The target is SsrA-binding protein.

Target sequence: MYTNRRAHYEYELLERFEAGIQLTGSEVKSVRAGGVDFRDAFARVTNGNVDLEGLYIPEYKDATYNNHAPRRTRRLLLHRQEIEKLRRALTQKGLSLIPTRLYQKGRHFKVEVAVARGKKLHDKRRAEQDREARREMRDA

Starting binder sequence: GDEAAIDFFENEEDDEAIAEKAKDMIDNIDDYSKRARLAGARALKKIAKKSQEFADLLWQLLSHMDGSSEEAEDLLYEFGVELDQ

In silico complex, binder last:
Amino acid sequence: MYTNRRAHYEYELLERFEAGIQLTGSEVKSVRAGGVDFRDAFARVTNGNVDLEGLYIPEYKDATYNNHAPRRTRRLLLHRQEIEKLRRALTQKGLSLIPTRLYQKGRHFKVEVAVARGKKLHDKRRAEQDREARREMRDA
Amino acid sequence: GDEAAIDFFENEEDDEAIAEKAKDMIDNIDDYSKRARLAGARALKKIAKKSQEFADLLWQLLSHMDGSSEEAEDLLYEFGVELDQ
């Protein structure tokens, strides 16, 4: 099991959802070997689907053939009602969808994603807001 | 309704016809039972590797399957393993 510890520090985590995740065979082997990194990972809702972007799953050591791109976009499986709820929530500025856990449940892998609001801690609030505002304006 | 859709998905071999029927099913999802939705998902799985459009339709249909979606997750797992090929 992997936990995104930075998410709890940097965000107020609101509603959480358990999603299925499509992993290739090489990714499954790599996840079991360790090294998954959440640092740059986020999810987004696009055209009725939820995609997990930037999750790092290292190439599997025996990389002779059909290895995966470590940060490829991975489609998440959620119930339709959950996807629509996320679509509406994420229209609000300042809300993000962040992966918080990756784990195996039986044969299947699951990702927990959370709707998250950036924390405005007093000691880093102004500097962080300025950087985030610039990014949001550039992305909009 | 339902039995006609199941029969269609079980016997149809034209990829575009499957996709068109699946899109219609998704647009009218409440008219179709779990059995019919699963038949559509199985048909889409057979063609999902051929194009992103077919794969997207599979994902959309799976997202409409309810809390007994272990079959949906099994189809998703099998599709993911097949992508290594």
């Amino acid at each position: 099991m992997y936990t995104n510890r930075r998410a709890h520090y940097e965000y107020e985590l609101l509603e959480r959802f358990e999603a299925g995740i499509q992993l290739t065979g090489s990714e499954v082997k790599s996840v079991r070997a360790g090294g998954v990194d959440f640092r740059d990972a986020f999810a987004r809702v696009t055209n009725g689907n939820v995609d997990l972007e930037g999750l790092y799953i290292p190439e599997y050591k025996d990389a002779t053939y059909n290895n995966h791109a470590p940060r490829r976009t991975r489609r998440l499986l959620l119930h339709r009602q959950e996807i629509e709820k996320l679509r509406r929530a994420l229209t609000q500025k300042g809300l993000s969808l962040i992966p918080t856990r990756l784990y195996q449940k039986g044969r299947h892998f699951k990702v927990e994603v959370a709707v998250a609001r950036g924390k405005k801690l007093h000691d880093k609030r102004r500097a962080e807001q300025d950087r985030e505002a610039r990014r949001e304006m550039r992305d909009a | 309704g339902d039995e006609a859709a199941i029969d269609f998905f079980e016997n149809e071999e034209d990829d575009e016809a499957i996709a068109e029927k699946a899109k219609d099913m998704i647009d009218n999802i409440d008219d179709y039972s779990k059995r019919a939705r699963l038949a559509g998902a199985r048909a889409l799985k057979k063609i999902a590797k051929k194009s992103q459009e077919f794969a997207d339709l599979l994902w959309q249909l799976l997202s409409h399957m309810d809390g007994s979606s272990e079959e949906a997750e099994d189809l998703l797992y099998e599709f993911g393993v097949e992508l290594d090929q």

All structures and binding outcomes here are computational predictions, and none has been measured.

The first variant makes two swaps, M65Y and D66N, in the starting binder, which serves as the template until something outranks it. Met65, at the end of binder helix 4, hydrogen-bonds through its backbone to the target's His79, and Asp66, in the following loop, grazes the same histidine. The modelled interaction gets weaker, so the template stays. The variant cannot be placed reliably on the target, which leaves no new contacts to interpret.

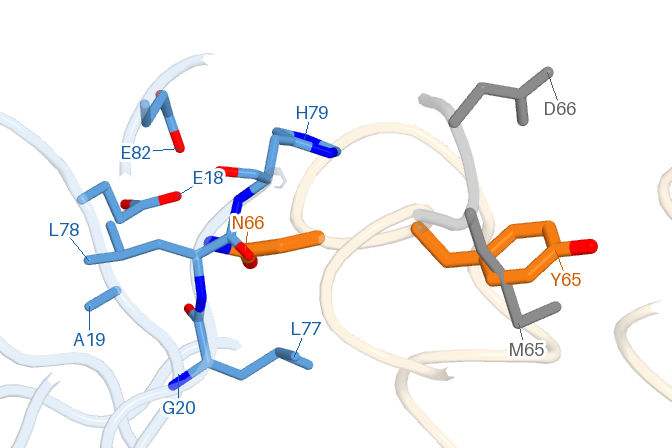
M65Y and D66N overlaid on the template's pose near target Leu77, Leu78 and His79, with old side chains gray, new ones orange and target residues blue. Here and below, any dashes link polar atoms that lie close in one sampled model; only those that persist from model to model count as bonds in the text.

Y77A trims a tyrosine in binder helix 5 that rests against the target's His108. Predicted binding weakens. No dependable pose emerges, but alanine probably cannot span the gap that the aromatic ring fills.

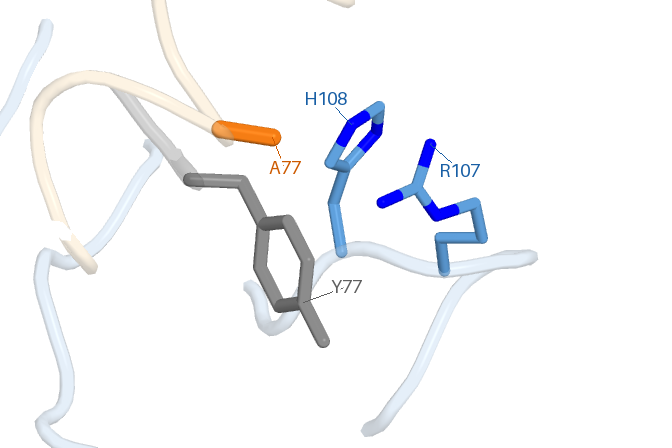
Y77A beside target Arg107 and His108.

F79H and G80N change neighbours in helix 5. Phe79 lies against the target's Gln22, while Gly80 skims target Gln22, Leu23 and Thr24. The result is a weaker modelled interaction, with the binder's position uncertain. Either a more polar ring at 79 or added bulk at 80 could be responsible.

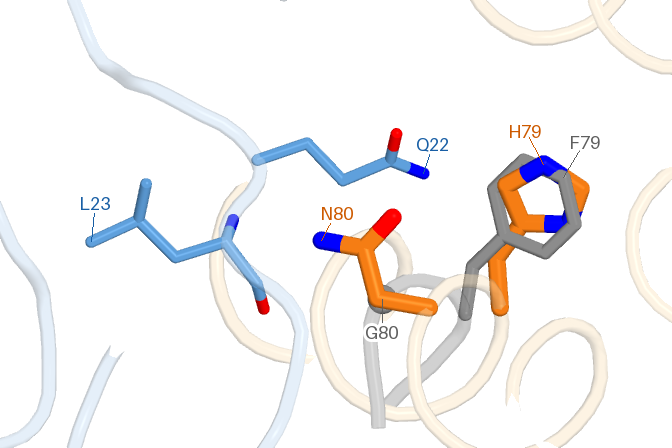
F79H and G80N superimposed on the template's pose, with target Gln22 and Leu23.

Next, D56N is paired with L83R. Asp56 in helix 4 forms a salt bridge with the target's Arg75, and Leu83 in helix 5 lightly touches target Gln22 and Thr24. The computed interaction gets weaker and gives no trustworthy pose. Both swaps make the binder more positive, which may suit this arginine-bearing surface poorly, although their effects cannot be separated.

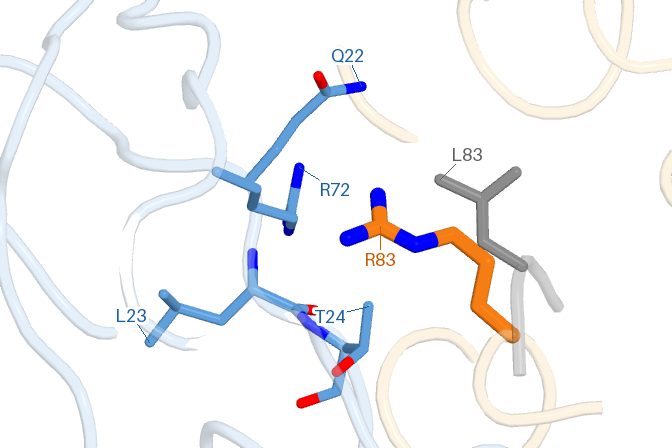
L83R among target Gln22, Leu23, Thr24 and Arg72.

V81S and L83K replace two hydrophobic residues in helix 5 with polar ones. Val81 just reaches the target's Leu23, and Leu83 brushes target Gln22 and Thr24. Binding is predicted to weaken. Lost hydrophobic cover is a possible reason, but with faint original contacts and no settled new pose, the evidence is thin.

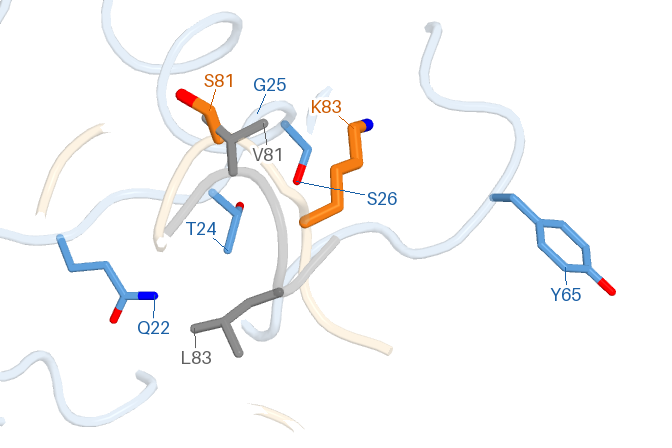
V81S and L83K near target Gln22, Thr24, Gly25 and Ser26.

H64Y and D84Q alter separate parts of the interface. His64 in helix 4 leans on the target's Arg80. Asp84, at the end of helix 5, hydrogen-bonds to target Thr24 and the backbone of Gly25 and Ser26, while its own backbone bonds to target Asn66. The modelled interaction weakens, and the starting binder remains the template. There is no reliable pose, though a longer, neutral glutamine plausibly fits the aspartate's hydrogen-bond network badly.

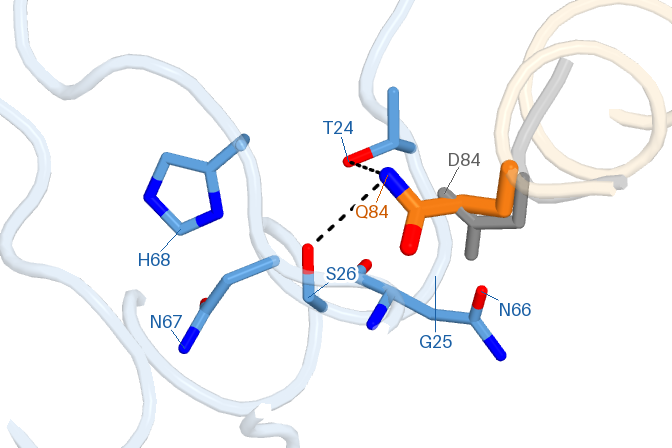
D84Q with target Thr24, Gly25, Ser26 and Asn66.

S68Y and L76F introduce two aromatic rings. Ser68, in the loop between helices 4 and 5, has no lasting contact with the target, whereas Leu76 in helix 5 sits against target Gln22 and Leu77. The modelled interaction gets stronger, and this variant becomes the template.

Tyr68 now rests on the target's Leu77 and His79. Phe76 spreads across two target strands, touching Gly20, Ile21 and Gln22 on one and Arg75, Leu76 and Leu77 on the other. Elsewhere, binder Val81 gains a backbone-to-backbone hydrogen bond with target Leu23, and binder Trp59 loses contact with target Leu77. Broad, flat rings probably cover these strands better than the smaller side chains do, but neither swap can be credited alone.

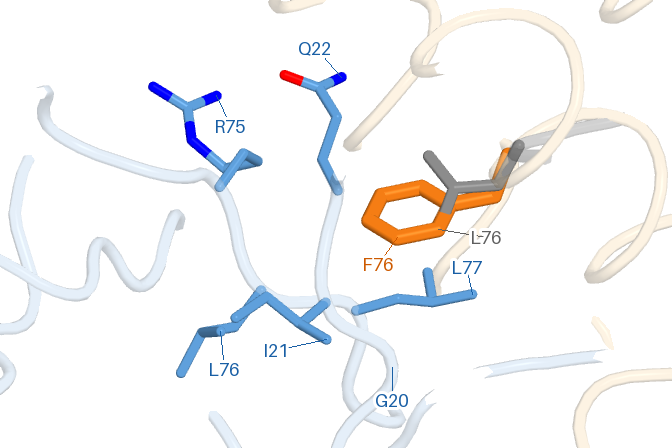
L76F against target Gly20 to Gln22 and Arg75 to Leu77.

On this template come Q60H and V81F. Gln60 in helix 4 has only a glancing contact with the target's Asn49, and Val81 makes its backbone bond to target Leu23. Predicted binding becomes much weaker, with no clear placement of the binder. A bulky ring at 81 might hold the two backbones apart, though the histidine could also contribute.

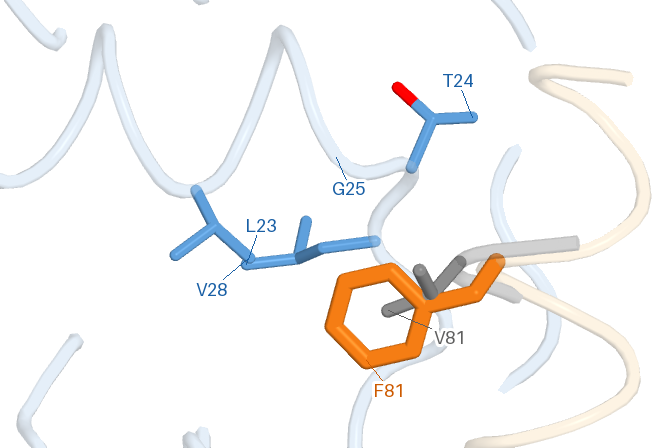
V81F beside target Leu23, Thr24, Gly25 and Val28.

F79M exchanges the ring lying on the target's Gln22 for a flexible chain, and Q85L changes the binder's last residue, which grazes target Asn66. Together they greatly weaken the modelled interaction. The pose is unresolved. Both variants that replace Phe79 fare worse, suggesting that its ring is useful, but each carries a second swap.

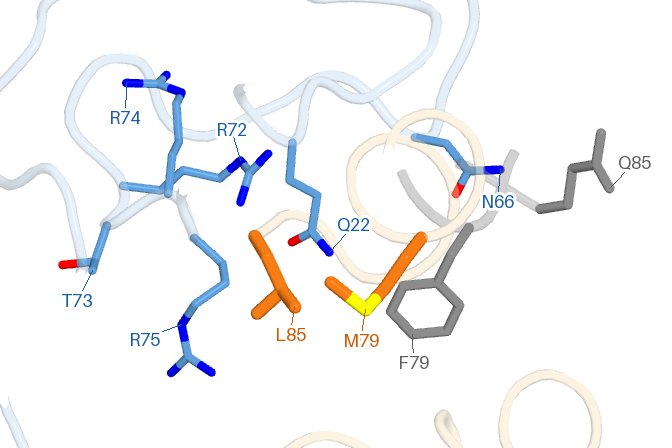
F79M and Q85L overlaid on the template's pose near target Gln22, Asn66 and Arg75.

Q60Y and L62G both fall in helix 4, where Gln60 skims the target's Asn49 and Leu62 skims target Leu77. The computed interaction is far weaker, and no convincing pose is found. Such light contacts explain little. Glycine tends to destabilize helices, however, so the cost may lie partly in the binder's own structure.

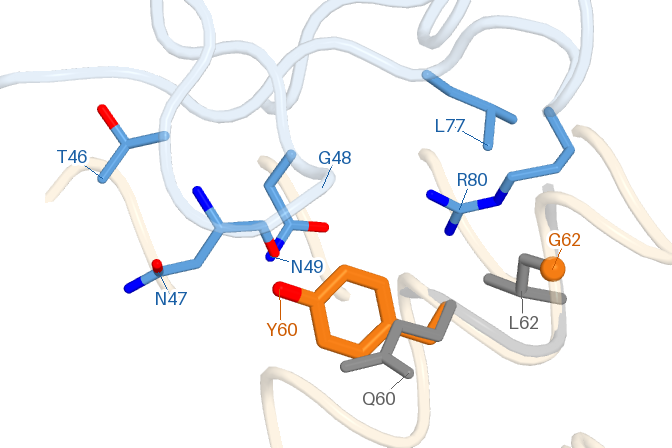
Q60Y and L62G placed on the template's pose, with target Asn47, Asn49 and Leu77.

W59S acts alone on a helix 4 tryptophan that lies against the target's Gln22 and Arg75. The modelled interaction gets much stronger, and the swap joins S68Y and L76F in the template.

Ser59 still touches target Arg75 and now hydrogen-bonds to it. Other binder residues also gain partners: the backbone of Asp56 bonds to target Asn49, Gln60 bonds to the backbone of target Asn47, and Glu70 forms a salt bridge with target Arg107. Gains this widely spread suggest that the tryptophan acts as a wedge, and that a small residue lets the binder settle closer. A side chain can touch the target and still be in the way.

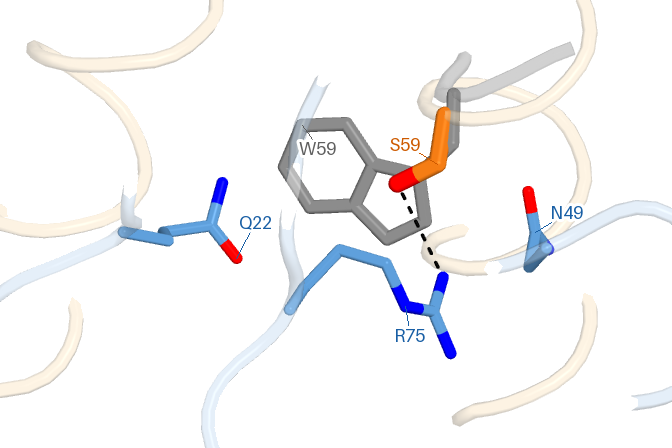
W59S with target Gln22, Asn49 and Arg75.

The next variant combines Y68N and D84T. In the current template, Tyr68 lies along the target's Leu77, Leu78 and His79 and hydrogen-bonds to the backbone of the latter two. Asp84 touches target Thr24 and bonds to Gly25, Ser26 and Asn66. Predicted binding weakens sharply.

Asn68 makes no persistent contact. Thr84 touches target Thr24 and Asn66 without the hydrogen bonds, and binder Leu83 loses its packing against Thr24. Two patches give way at once, so the cost cannot be divided between them.

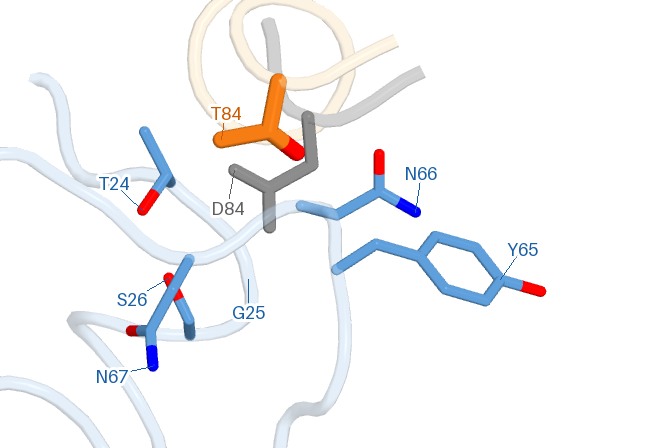
D84T beside target Thr24, Gly25, Ser26 and Asn66.

Y77W and G80I enlarge two residues in helix 5. Tyr77 rests on the target's His108 and here also hydrogen-bonds to the backbone of target Phe109, while Gly80 lies lightly along target Gln22 to Gly25. A far weaker modelled interaction follows, without a dependable pose. Tryptophan lacks the tyrosine hydroxyl, and isoleucine needs room that position 80 may not have, so either could be at fault.

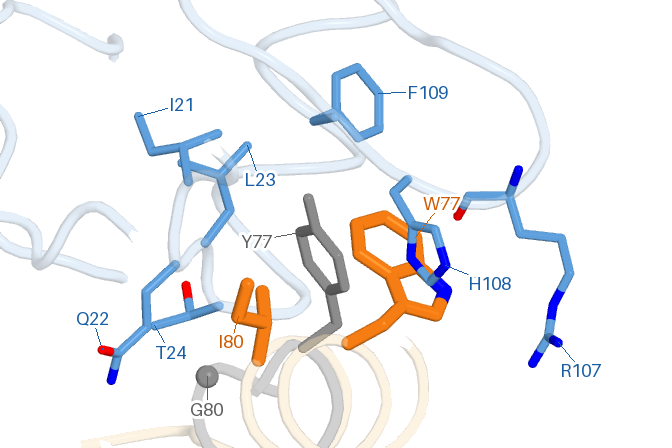
Y77W and G80I near target Gln22, Leu23, His108 and Phe109.

D84P changes only the aspartate that sits on the target's Thr24 and bonds to target Gly25, Ser26 and Asn66. The computed interaction gets much weaker. Pro84 keeps no steady hold on the target. A carboxylate is well suited to the free backbone NH groups at the start of a helix, where Gly25 and Ser26 lie, and proline's side chain cannot accept such bonds. It may also distort the end of binder helix 5.

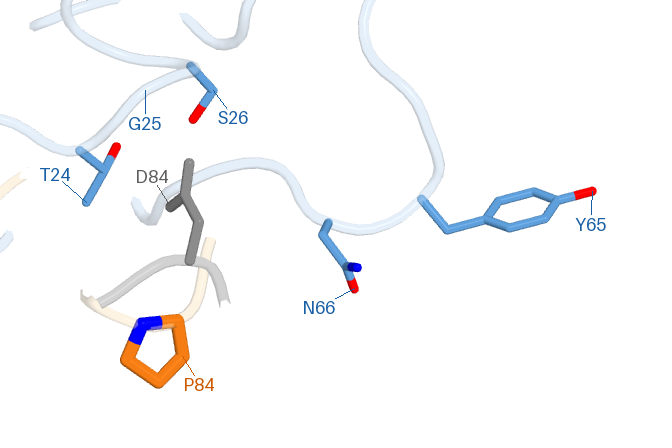
D84P facing target Thr24, Gly25, Ser26 and Asn66.

H64Q and D84L replace the histidine lying on the target's Arg80 and that same hydrogen-bonding aspartate. Binding is predicted to be far weaker. Gln64 preserves the contact with Arg80, whereas Leu84 touches target Thr24 and His68 but makes none of the hydrogen bonds. Position 84 is therefore the likelier cause: as with threonine, simple contact seems a poor substitute for the polar network.

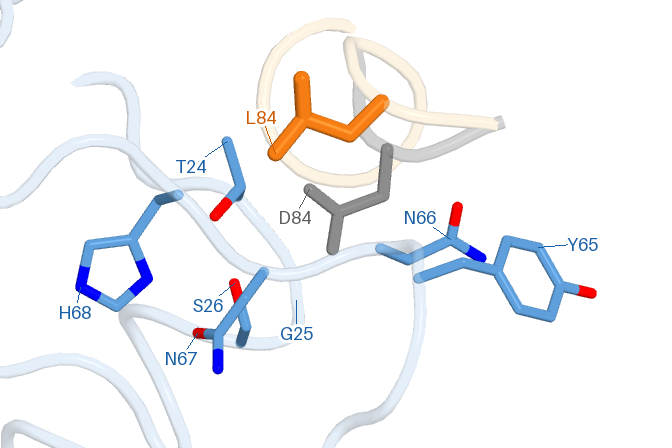
D84L among target Thr24, Gly25, Ser26 and His68.

L58F, in helix 4, and D66Y, in the loop after it, change residues with no regular target contact in this template. The modelled interaction strengthens, and both swaps are carried forward.

Phe58 only grazes the target's Gln22. Tyr66 nestles against target Ala19, Leu77, Leu78 and His79, hydrogen-bonds to Lys110 and the backbone of Gly20, and bonds through its own backbone to His79. Binder Leu62 also settles onto target Leu77. The contacts point to the tyrosine, whose ring can cover nonpolar surface while its hydroxyl reaches polar partners, but no variant separates it from Phe58.

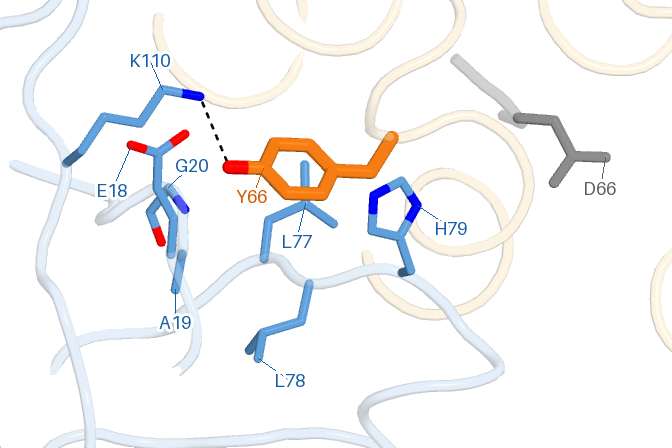
D66Y, with the earlier binder overlaid on the new pose, near target Ala19, Gly20, Leu77, His79 and Lys110.

V81E puts a charge on the helix 5 residue whose backbone bonds to that of the target's Leu23. The predicted interaction is essentially unchanged, and the template keeps valine. Glu81 makes the same bond, which needs no particular side chain and probably explains the tolerance. Binder Tyr66 loses its contact with target Ala19 at no evident net cost.

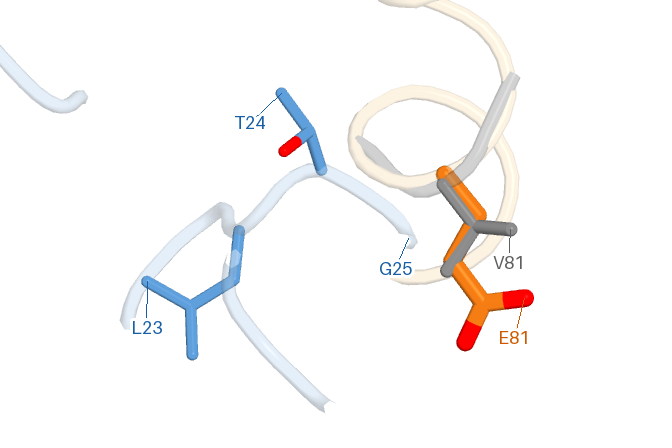
V81E beside target Leu23, Thr24 and Gly25.

G80A adds a single methyl group where helix 5 passes over the target's Gln22 to Gly25. The modelled interaction gets weaker. Ala80 presses on target Gln22 and Leu23, and binder Gln60 gains a backbone bond to target Asn49. However, binder Leu62, Tyr66 and Phe79 lose their packing against target Leu77, Ala19 and Gln22, respectively. Even a methyl seems enough to shift the binder, which fits the poorer predictions for the variants carrying asparagine or isoleucine here.

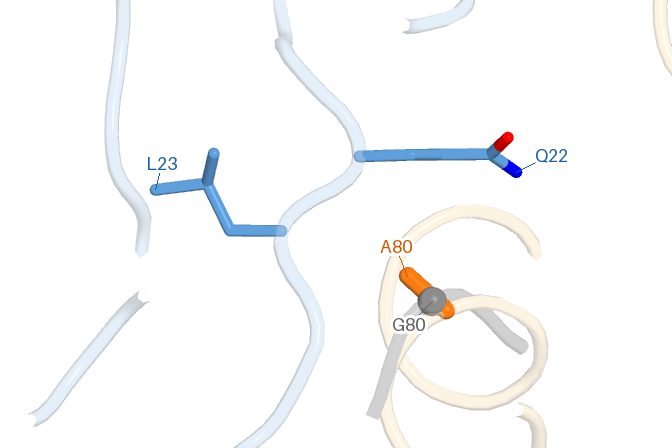
G80A against target Gln22 and Leu23.

F76L and G80L place leucine at two helix 5 positions. Phe76 spans the target strands carrying Gly20 to Gln22 and Arg75 to Leu77, with a backbone bond to Gln22, and Gly80 skims target Gln22 to Gly25. Computed binding weakens greatly, and the binder has no well-defined pose. The pair probably removes useful coverage at 76 while crowding the target at 80.

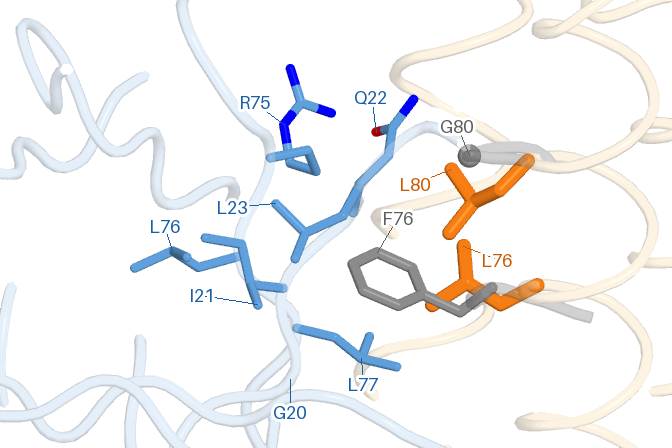
F76L and G80L with target Gly20 to Leu23 and Arg75 to Leu77.

The best design in the series is the template carrying L58F, W59S, D66Y, S68Y and L76F. Its interface is predicted with confidence, and its modelled interaction is much stronger than that of the starting binder.

Final binder sequence: GDEAAIDFFENEEDDEAIAEKAKDMIDNIDDYSKRARLAGARALKKIAKKSQEFADLFSQLLSHMYGYSEEAEDLFYEFGVELDQ

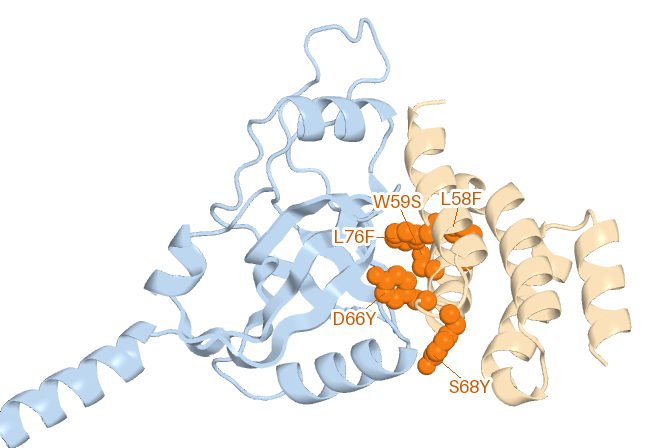
The whole final complex, with the target pale blue, the binder pale orange and side chains that differ from the start shown as orange spheres.

The predictions favor a binder that lays aromatic rings over the target strands around Gly20, Gln22 and Leu77. Binder Phe76 bridges those strands, Tyr66 combines packing with hydrogen bonds, Tyr77 meets target His108 and Phe109, and Phe79 covers Gln22. Tyr68 appears useful in earlier templates, although it is not among the final design's main contacts. Of these positions, only 77 is tested by a lone swap.

Around the rings, the models favor well-placed polar groups. The clearest case is binder Asp84, whose short, acidic side chain meets the target backbone at Gly25 and Ser26. Binder Asp56, Glu73 and Asp74 pair with target Arg75, Lys110 and Arg107, respectively, while the backbones of binder Ser63 and Val81 bond to those of target Arg80 and Leu23.

Where the two proteins approach closely, the predictions prefer small binder residues: serine at 59 and glycine at 80. They argue against tryptophan at 59, added bulk at 80, removing the ring at 77, and giving up the hydrogen bonds of Asp84.